# Mutations in a nanobody designed against Arabidopsis MIRO3

The starting design is a 120-residue nanobody modelled against a helix and neighbouring loops of mitochondrial Rho GTPase 3 (MIRO3) from Arabidopsis thaliana. All structures and binding changes here are computed predictions, not measurements.

Target sequence: RKVVQCFVFGPKNAGKSALLNQFIGRSYDDDSNNNNGSTDEHYAVNMVKEPGVISDTDKTLVLKEVRIKDDGFMLSKEALAACDVAIFIYDSSDEYSWNRAVDMLAEVATIAKDSGYVFPCLMVAAKTDLDPFPVAIQESTRVTQDIGIDAPIPISSKLGDVSNLFRKILTAAEN

Starting design: QLQLQESGPGLVKPSETLSLTCTVSGGSISSGSYYWGWIRQPPGKGLEWIGHIWYSGRTYYNPSLKSRVTISVDTSKNQFSLKLSSVTAADTAVYYCARETIWNDYFDSRGQGTLVTVSS

In silico complex, binder last:
């Protein structure tokens, strides 16, 4: 697969926009979406080296965040048809942010199951340069084990931490 | 068409518990895509978020009110409720029930509101 579509979920202020801004790569030929600014979509596209591959074959990774401008967003089963990997970002210093991300993961999983879609889900612990909320490691370990997904992938607001996340997203998409 | 309707007493004495119910019609409260919440507007002031609940029972409360707030849901009656304990005159406000998507902090529906006066 040459293009991986990664949907980015998470509560407000968890770090979704910062992640997309850090992922912005080289310009490529725009279609009307890039020049017009998405009304309901924000995305970032870049090339990422596939882990364990010696060839210079890079994958195109698209991170998509759906933004609601004036009205409420409703996640439909049709919107998930293009999803190869879903990530759920939370602010590791904020228990409210964590709980919201868990609710979102549960609902995406429900919609995907009801629609027959199968794709990996990853938790992303953002702002790891701040003190985590009390019991954060205990809670995230318990919840991810109960759901059957990997422990949250840490990132911080500092550059460099996000490259590992992108490679893990590509690894998840291969499985 | 989704409709939300607040019900409950309009007058509450200081130190007592304010209790309101929201009845949802034209839609199901059991959807995982929504939080069901309460907001209020004191006279001459802006809107204040009180809290919301997911249909499974998980609650989220405004930290400034958390010690006095209980929000509950009854999916069999398609209703959710607010209890605010130990009220004072500062709790006099128009109270609205509302639906909020879990995907962002956007209220896509709310009731007409009901005035609750706390009077000694």
């Amino acid at each position: 697969r040459k293009v991986v579509q990664c949907f980015v979920f998470g509560p407000k202020n968890a770090g979704k926009s910062a992640l997309l801004n850090q992922f912005i790569g080289r310009s490529y030929d725009d279609d009307s979406n890039n020049n017009n600014g998405s009304t309901d979509e924000h995305y970032a596209v870049n090339m990422v080296k596939e882990p364990g591959v010696i060839s210079d074959t890079d994958k195109t990774l698209v991170l998509k965040e759906v933004r609601i401008k004036d009205d409420g967003f409703m996640l439909s089963k049709e919107a998930l048809a293009a999803c190869d990997v879903a990530i759920f970002i939370y602010d590791s210093s904020d228990e409210y942010s964590w709980n919201r991300a868990v609710d979102m993961l549960a609902e995406v999983a429900t919609i995907a199951k009801d629609s027959g879609y199968v794709f990996p889900c990853l938790m992303v612990a953002a702002k790891t340069d701040l003190d985590p909320f009390p019991v954060a490691i205990q809670e995230s370990t318990r919840v991810t084990q109960d759901i059957g997904i990997d422990a949250p992938i840490p990132i911080s607001s500092k550059l460099g931490d996000v490259s590992n996340l992108f490679r893990k997203i590509l690894t998840a998409a291969e499985n | 068409q989704l409709q939300l309707q607040e019900s409950g007493p309009g007058l509450v004495k200081p130190s007592e518990t304010l209790s309101l119910t929201c009845t949802v019609s034209g839609g199901s409260i059991s959807s995982g895509s929504y939080y069901w919440g309460w907001i209020r507007q004191p006279p001459g002031k802006g809107l204040e978020w009180i809290g919301h609940i997911w249909y499974s029972g998980r609650t989220y409360y405004n930290p400034s009110l958390k010690s006095r707030v209980t929000i509950s849901v009854d999916t069999s009656k398609n209703q959710f409720s607010l209890k605010l304990s130990s009220v004072t005159a500062a709790d006099t406000a128009v109270y609205y029930c509302a639906r909020e998507t879990i995907w962002n902090d956007y209220f896509d529906s709310r009731g007409q509101g009901t005035l609750v006066t706390v009077s000694s």

Numbering is sequential along each chain and follows no antibody scheme. Binder Tyr35 in CDR1 and Trp54, Arg58 and Tyr60 in CDR2 gather around Asp103 of the target helix. In CDR3, binder Trp103 occupies a largely hydrophobic patch, and binder Asp105 forms a salt bridge with target Arg100.

1. The first design carries W103F and Y106W in CDR3. Binder Trp103 touches target Phe9, Phe73, Leu75, Met104, Glu107 and Val108, while binder Tyr106 lies against target Asp70 and hydrogen-bonds to Asp71. Computed binding goes down sharply. Phe103 keeps much of the patch, but Trp106 only grazes target Ile68, and binder Tyr34 leaves target Met74. Losing the tyrosine's hydrogen bond may contribute, although the mutations' effects are not separated.

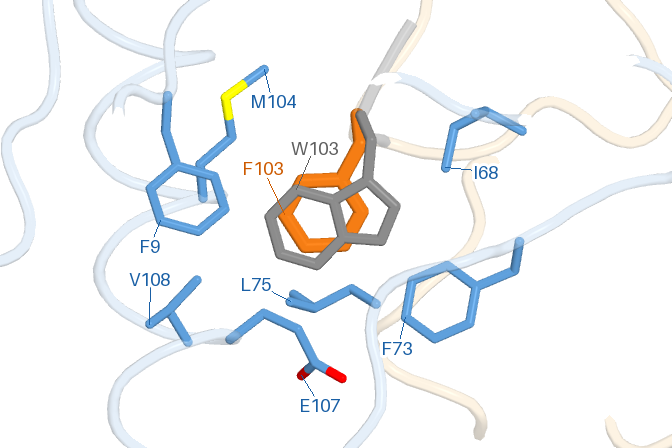
W103F, with the old side chain in gray, the new one in orange, and target residues including Phe9, Leu75 and Met104 in blue. Dashes in these pictures mark polar contacts in a single prediction; the description keeps to bonds found in a majority of the models.

2. W103F and Y106W are next joined by N104D. In the starting design, binder Asn104 rests on target Ile68, Trp103 on the hydrophobic patch, and Tyr106 on target Asp70 and Asp71. This design slightly underperforms the start in silico. Binder Asp104 hydrogen-bonds to the backbone of target Ile68, and Trp106 reaches target Ile68 and Asp70. As the only difference from design 1, N104D recovers much of the predicted loss, perhaps by anchoring the loop.

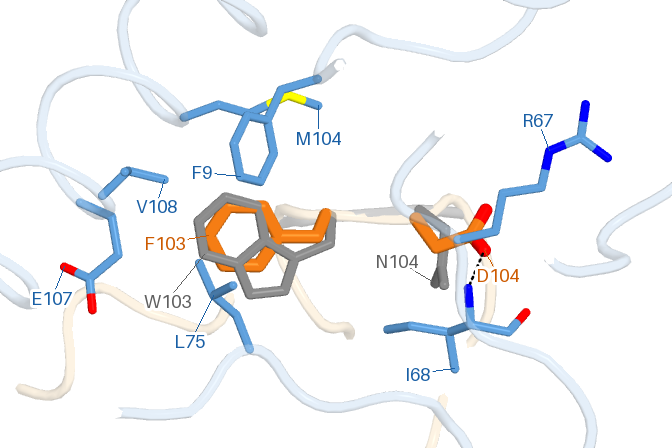
W103F and N104D, shown with target Phe9, Arg67, Ile68 and Leu75.

3. S33T in CDR1 is paired with Y55H in CDR2. Binder Ser33 hydrogen-bonds to target Glu107, whereas Tyr55 has no lasting partner on the target. The pair is expected to hurt binding severely. The nanobody cannot be placed reliably, so no contacts are available to explain the loss.

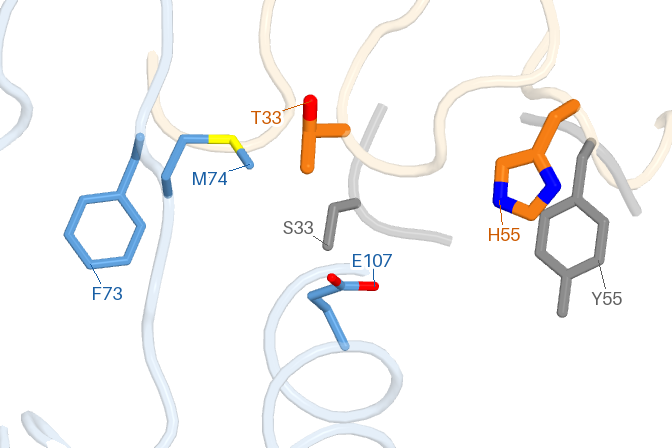
S33T and Y55H, shown with target Phe73, Met74 and Glu107.

4. W103F, N104D and D105Y replace consecutive CDR3 residues that meet the hydrophobic patch, target Ile68 and target Arg100, respectively. Computed binding falls far below that of the start. Tyr105 lies against target Lys12, Tyr96 and Arg100 but cannot form a salt bridge, and binder Tyr35 loses its hydrogen bond to that arginine. Removing the arginine's acidic partner is a plausible cause.

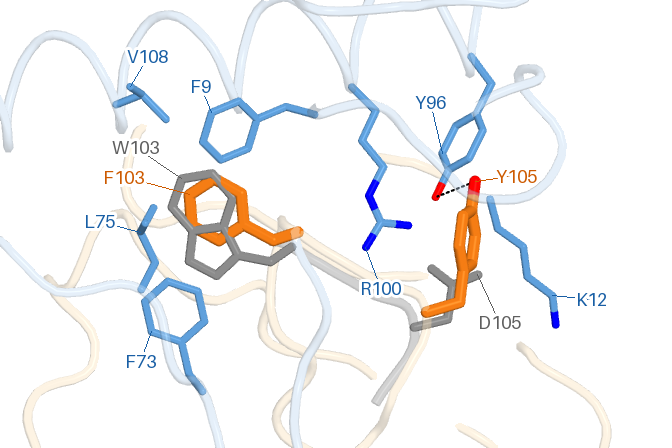
W103F and D105Y, with target Phe9, Lys12, Tyr96 and Arg100.

5. This design combines T101V, W103F and S109Y. Binder Thr101 brushes target Phe73 and Arg100, Trp103 fills the patch, and Ser109 makes no consistent contact. It underperforms in silico, leaving the start as the best design so far. Val101 and Phe103 both reach target Ile68, while Tyr109 finds no partner. The contacts do not account for the decline.

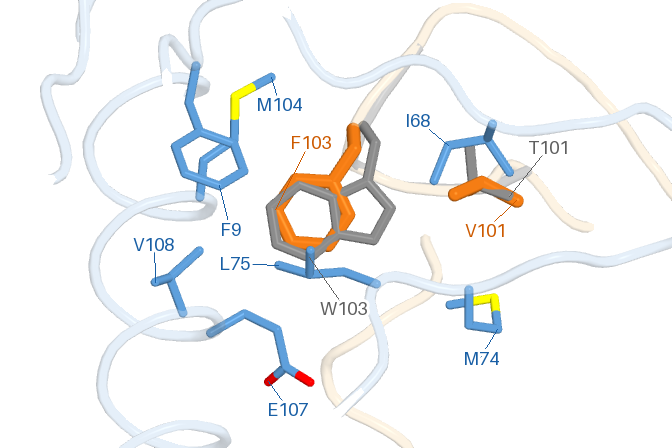
W103F and T101V, with target Phe9, Ile68, Leu75 and Met104.

6. N104E and D105E lengthen two CDR3 side chains and add a negative charge. Binder Asn104 touches target Ile68, and Asp105 pairs with target Arg100. Computed binding goes up slightly, and both mutations are carried forward. Glu104 forms a salt bridge with target Arg67, while Glu105 keeps the bridge to Arg100 and hydrogen-bonds to the backbone of target Lys12. The longer acids probably reach further across this basic region.

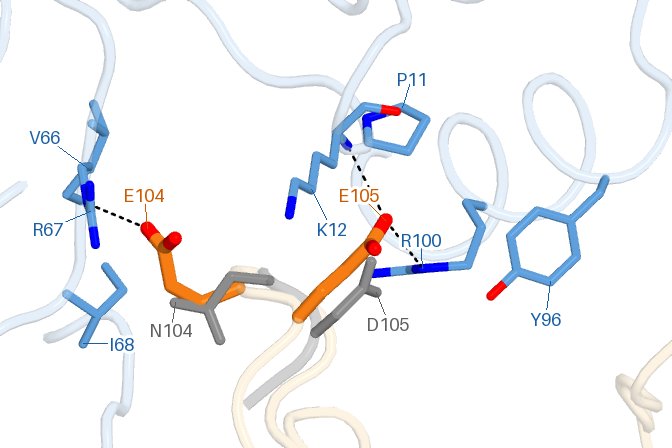
N104E and D105E, with target Lys12, Arg67, Ile68 and Arg100.

7. G37S and W103F are made on design 6. Binder Gly37 in CDR1 has no regular target contact, and Trp103 covers the patch, here including target Ile68. Computed binding is essentially unchanged, and neither mutation is kept. Ser37 stays out of contact, and Phe103 holds the patch apart from Ile68. Gains elsewhere, such as binder Trp49 meeting target Tyr96, may offset hydrogen bonds lost by binder Ser33 and Tyr35.

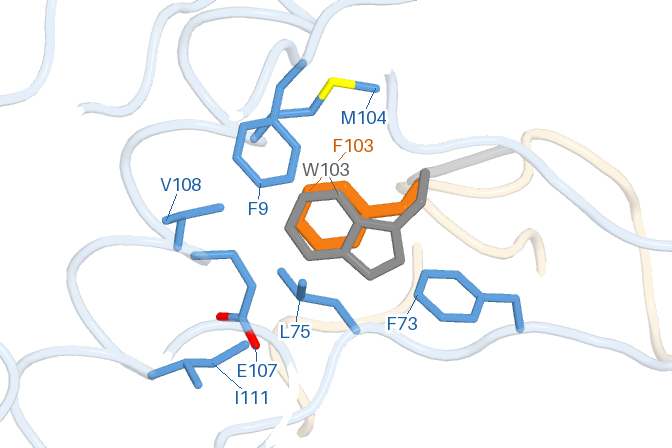
W103F among target Phe9, Leu75, Met104, Val108 and Ile111.

8. W103F, E104D and S109Y alter the binder's tryptophan in the patch, its glutamate paired with target Arg67, and a serine without a partner. Relative to design 6, the set is expected to hurt. Phe103 stays in the patch, Asp104 trades the salt bridge for a hydrogen bond to the backbone of target Ile68, and Tyr109 skims target Asp70. Binder Arg58 also loses a hydrogen bond to target Asn99. These lost polar contacts may matter, but no single mutation can be blamed.

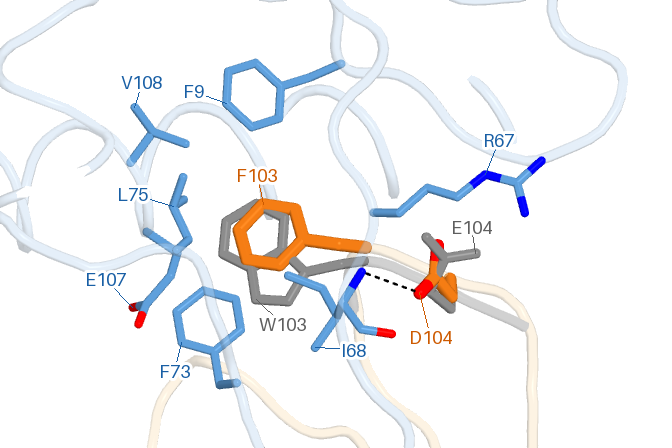
W103F and E104D, with target Phe9, Arg67, Ile68 and Phe73.

9. G37S is combined with T101R and I102M. Binder Gly37 lacks a target contact, Thr101 leans on target Phe73, and Ile102 touches target Met104 and Glu107 while its backbone hydrogen-bonds to Arg100. The result outperforms design 6 in silico and becomes the best design so far. Met102 keeps the isoleucine's contacts and adds target Asp103, Arg101 only brushes target Arg100, and Ser37 has no partner. The nanobody shifts, bringing its Trp49 onto target Tyr96 and its Trp54 onto target Ala106 and Glu107, at the cost of some hydrogen bonds. Broader packing along the helix may explain the joint gain.

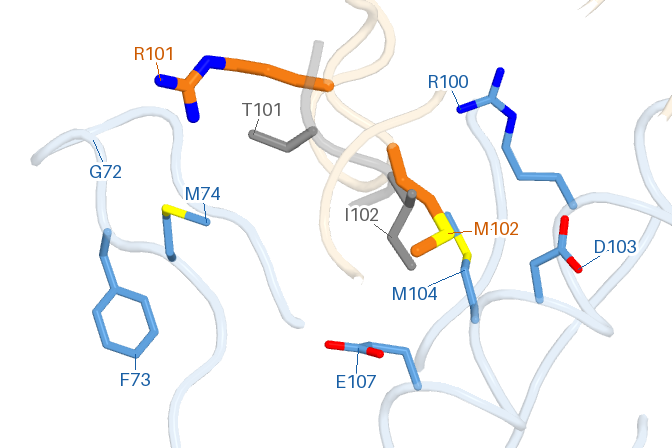
I102M and T101R, with target Phe73, Arg100, Asp103 and Met104.

10. The next design carries Y60V, E100L and E105Q. Binder Tyr60 lies along target Glu95, Tyr96 and Asn99, binder Glu100 forms a salt bridge with target Arg100, and binder Glu105 meets target Pro11, Lys12 and Arg100. A large drop in computed binding follows. Val60 no longer reaches target Glu95, Leu100 gives up the salt bridge, and Gln105 moves from target Lys12 to Tyr96. Neutralizing the acids around the arginine and shrinking the tyrosine could both contribute.

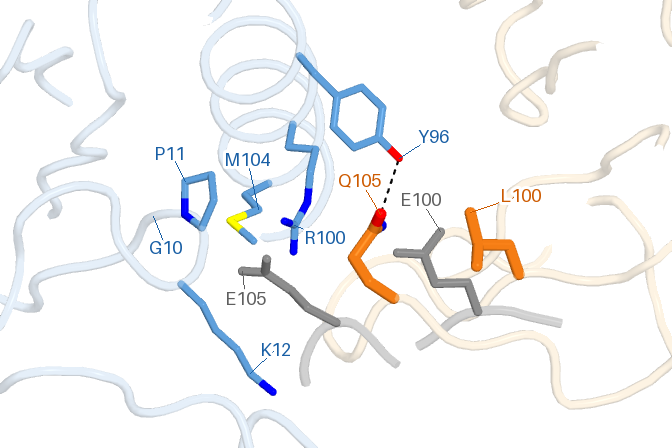
E105Q and E100L, with target Pro11, Lys12, Tyr96 and Arg100.

11. E104D is tested alone. In design 9, binder Glu104 touches target Ile68 and hydrogen-bonds through its own backbone to target Lys12. The two designs perform about equally in silico, so glutamate stays. Asp104 instead meets target Met74, while binder Ser33, Tyr34 and Arg101 gain hydrogen bonds. This interface appears to accommodate either acid.

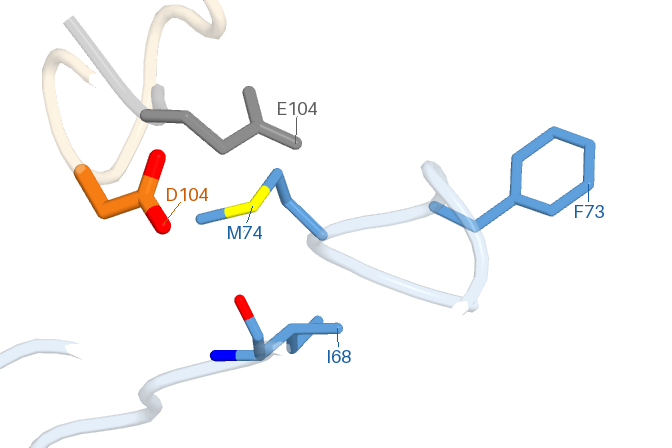
E104D, with target Ile68, Phe73 and Met74.

12. W103F is tested alone on design 9, where binder Trp103 touches target Phe9, Leu75, Met104, Glu107 and Val108. The mutation is expected to help slightly and is carried forward. Phe103 touches the same residues, binder Ser33 regains its hydrogen bond to target Glu107, and the backbone of binder Arg101 bonds to target Arg100. The smaller ring may let its neighbours settle, suggesting that earlier losses with W103F reflect the accompanying mutations or a different background.

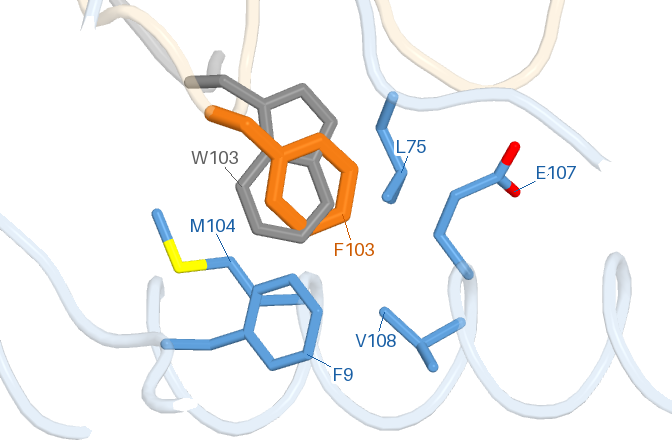
W103F among target Phe9, Leu75, Met104, Glu107 and Val108.

13. S67N, M102I and E104M are made on design 12. Framework Ser67 has no stable target contact, binder Met102 lies on target Asp103 and Met104, and binder Glu104 touches target Ile68. Computed binding goes down steeply. The new residues keep the same contacts, which leaves the result unexplained. Losing a negative charge near basic target residues is one possibility.

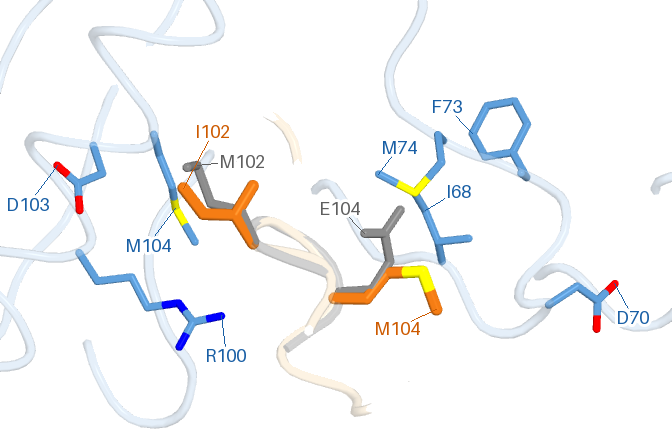
E104M and M102I, with target Ile68, Arg100, Asp103 and Met104.

14. S67N and M102I are combined with S31K in CDR1. Neither binder serine engages the target consistently, while Met102 rests on the helix. The design slightly underperforms design 12 in silico. Lys31 and Asn67 find no partners, and Ile102 keeps its backbone hydrogen bond but loses its packing, which may explain the small cost. The contrast with design 13 points to E104M as the main liability there, although S31K also differs.

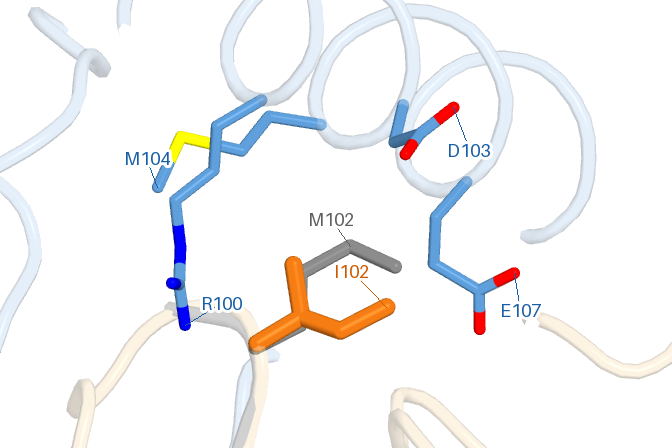
M102I, with target Arg100, Asp103, Met104 and Glu107.

Design 12 is the best overall and far outperforms the start in silico, with a confidently predicted interface. It carries G37S, T101R, I102M, W103F, N104E and D105E.

Final design: QLQLQESGPGLVKPSETLSLTCTVSGGSISSGSYYWSWIRQPPGKGLEWIGHIWYSGRTYYNPSLKSRVTISVDTSKNQFSLKLSSVTAADTAVYYCARERMFEEYFDSRGQGTLVTVSS

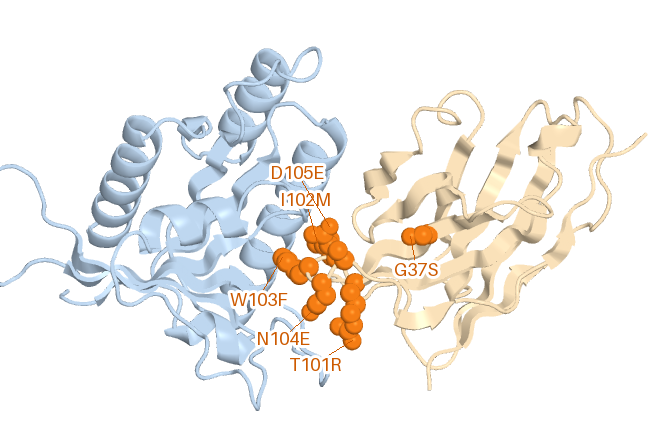
The whole final complex, with the target in pale blue, the binder in pale orange, and side chains that differ from the start as orange spheres.

The predictions favor a binder that covers the target helix with aromatic residues and matches its charges. Binder Trp49, His52 and Tyr60 surround target Tyr96, while binder Tyr35, Trp54 and Arg58 engage target Asp103, the arginine through a salt bridge. An aromatic ring at binder position 103 suits the patch around target Phe9, Leu75, Met104 and Val108, with phenylalanine slightly preferred in the final background. A hydrophobic residue at binder position 102 lies along the helix, though the evidence for methionine comes only from combined mutations.

Acidic side chains are favored at binder positions 100 and 105, facing target Arg100, and at binder position 104, where glutamate and aspartate perform alike when compared directly. The main change to avoid is replacing these acids with neutral residues, since every design that does so loses heavily in computed binding, albeit alongside other mutations. The S33T and Y55H pair is also disfavored, and Y60V and Y106W appear only in designs that underperform in silico.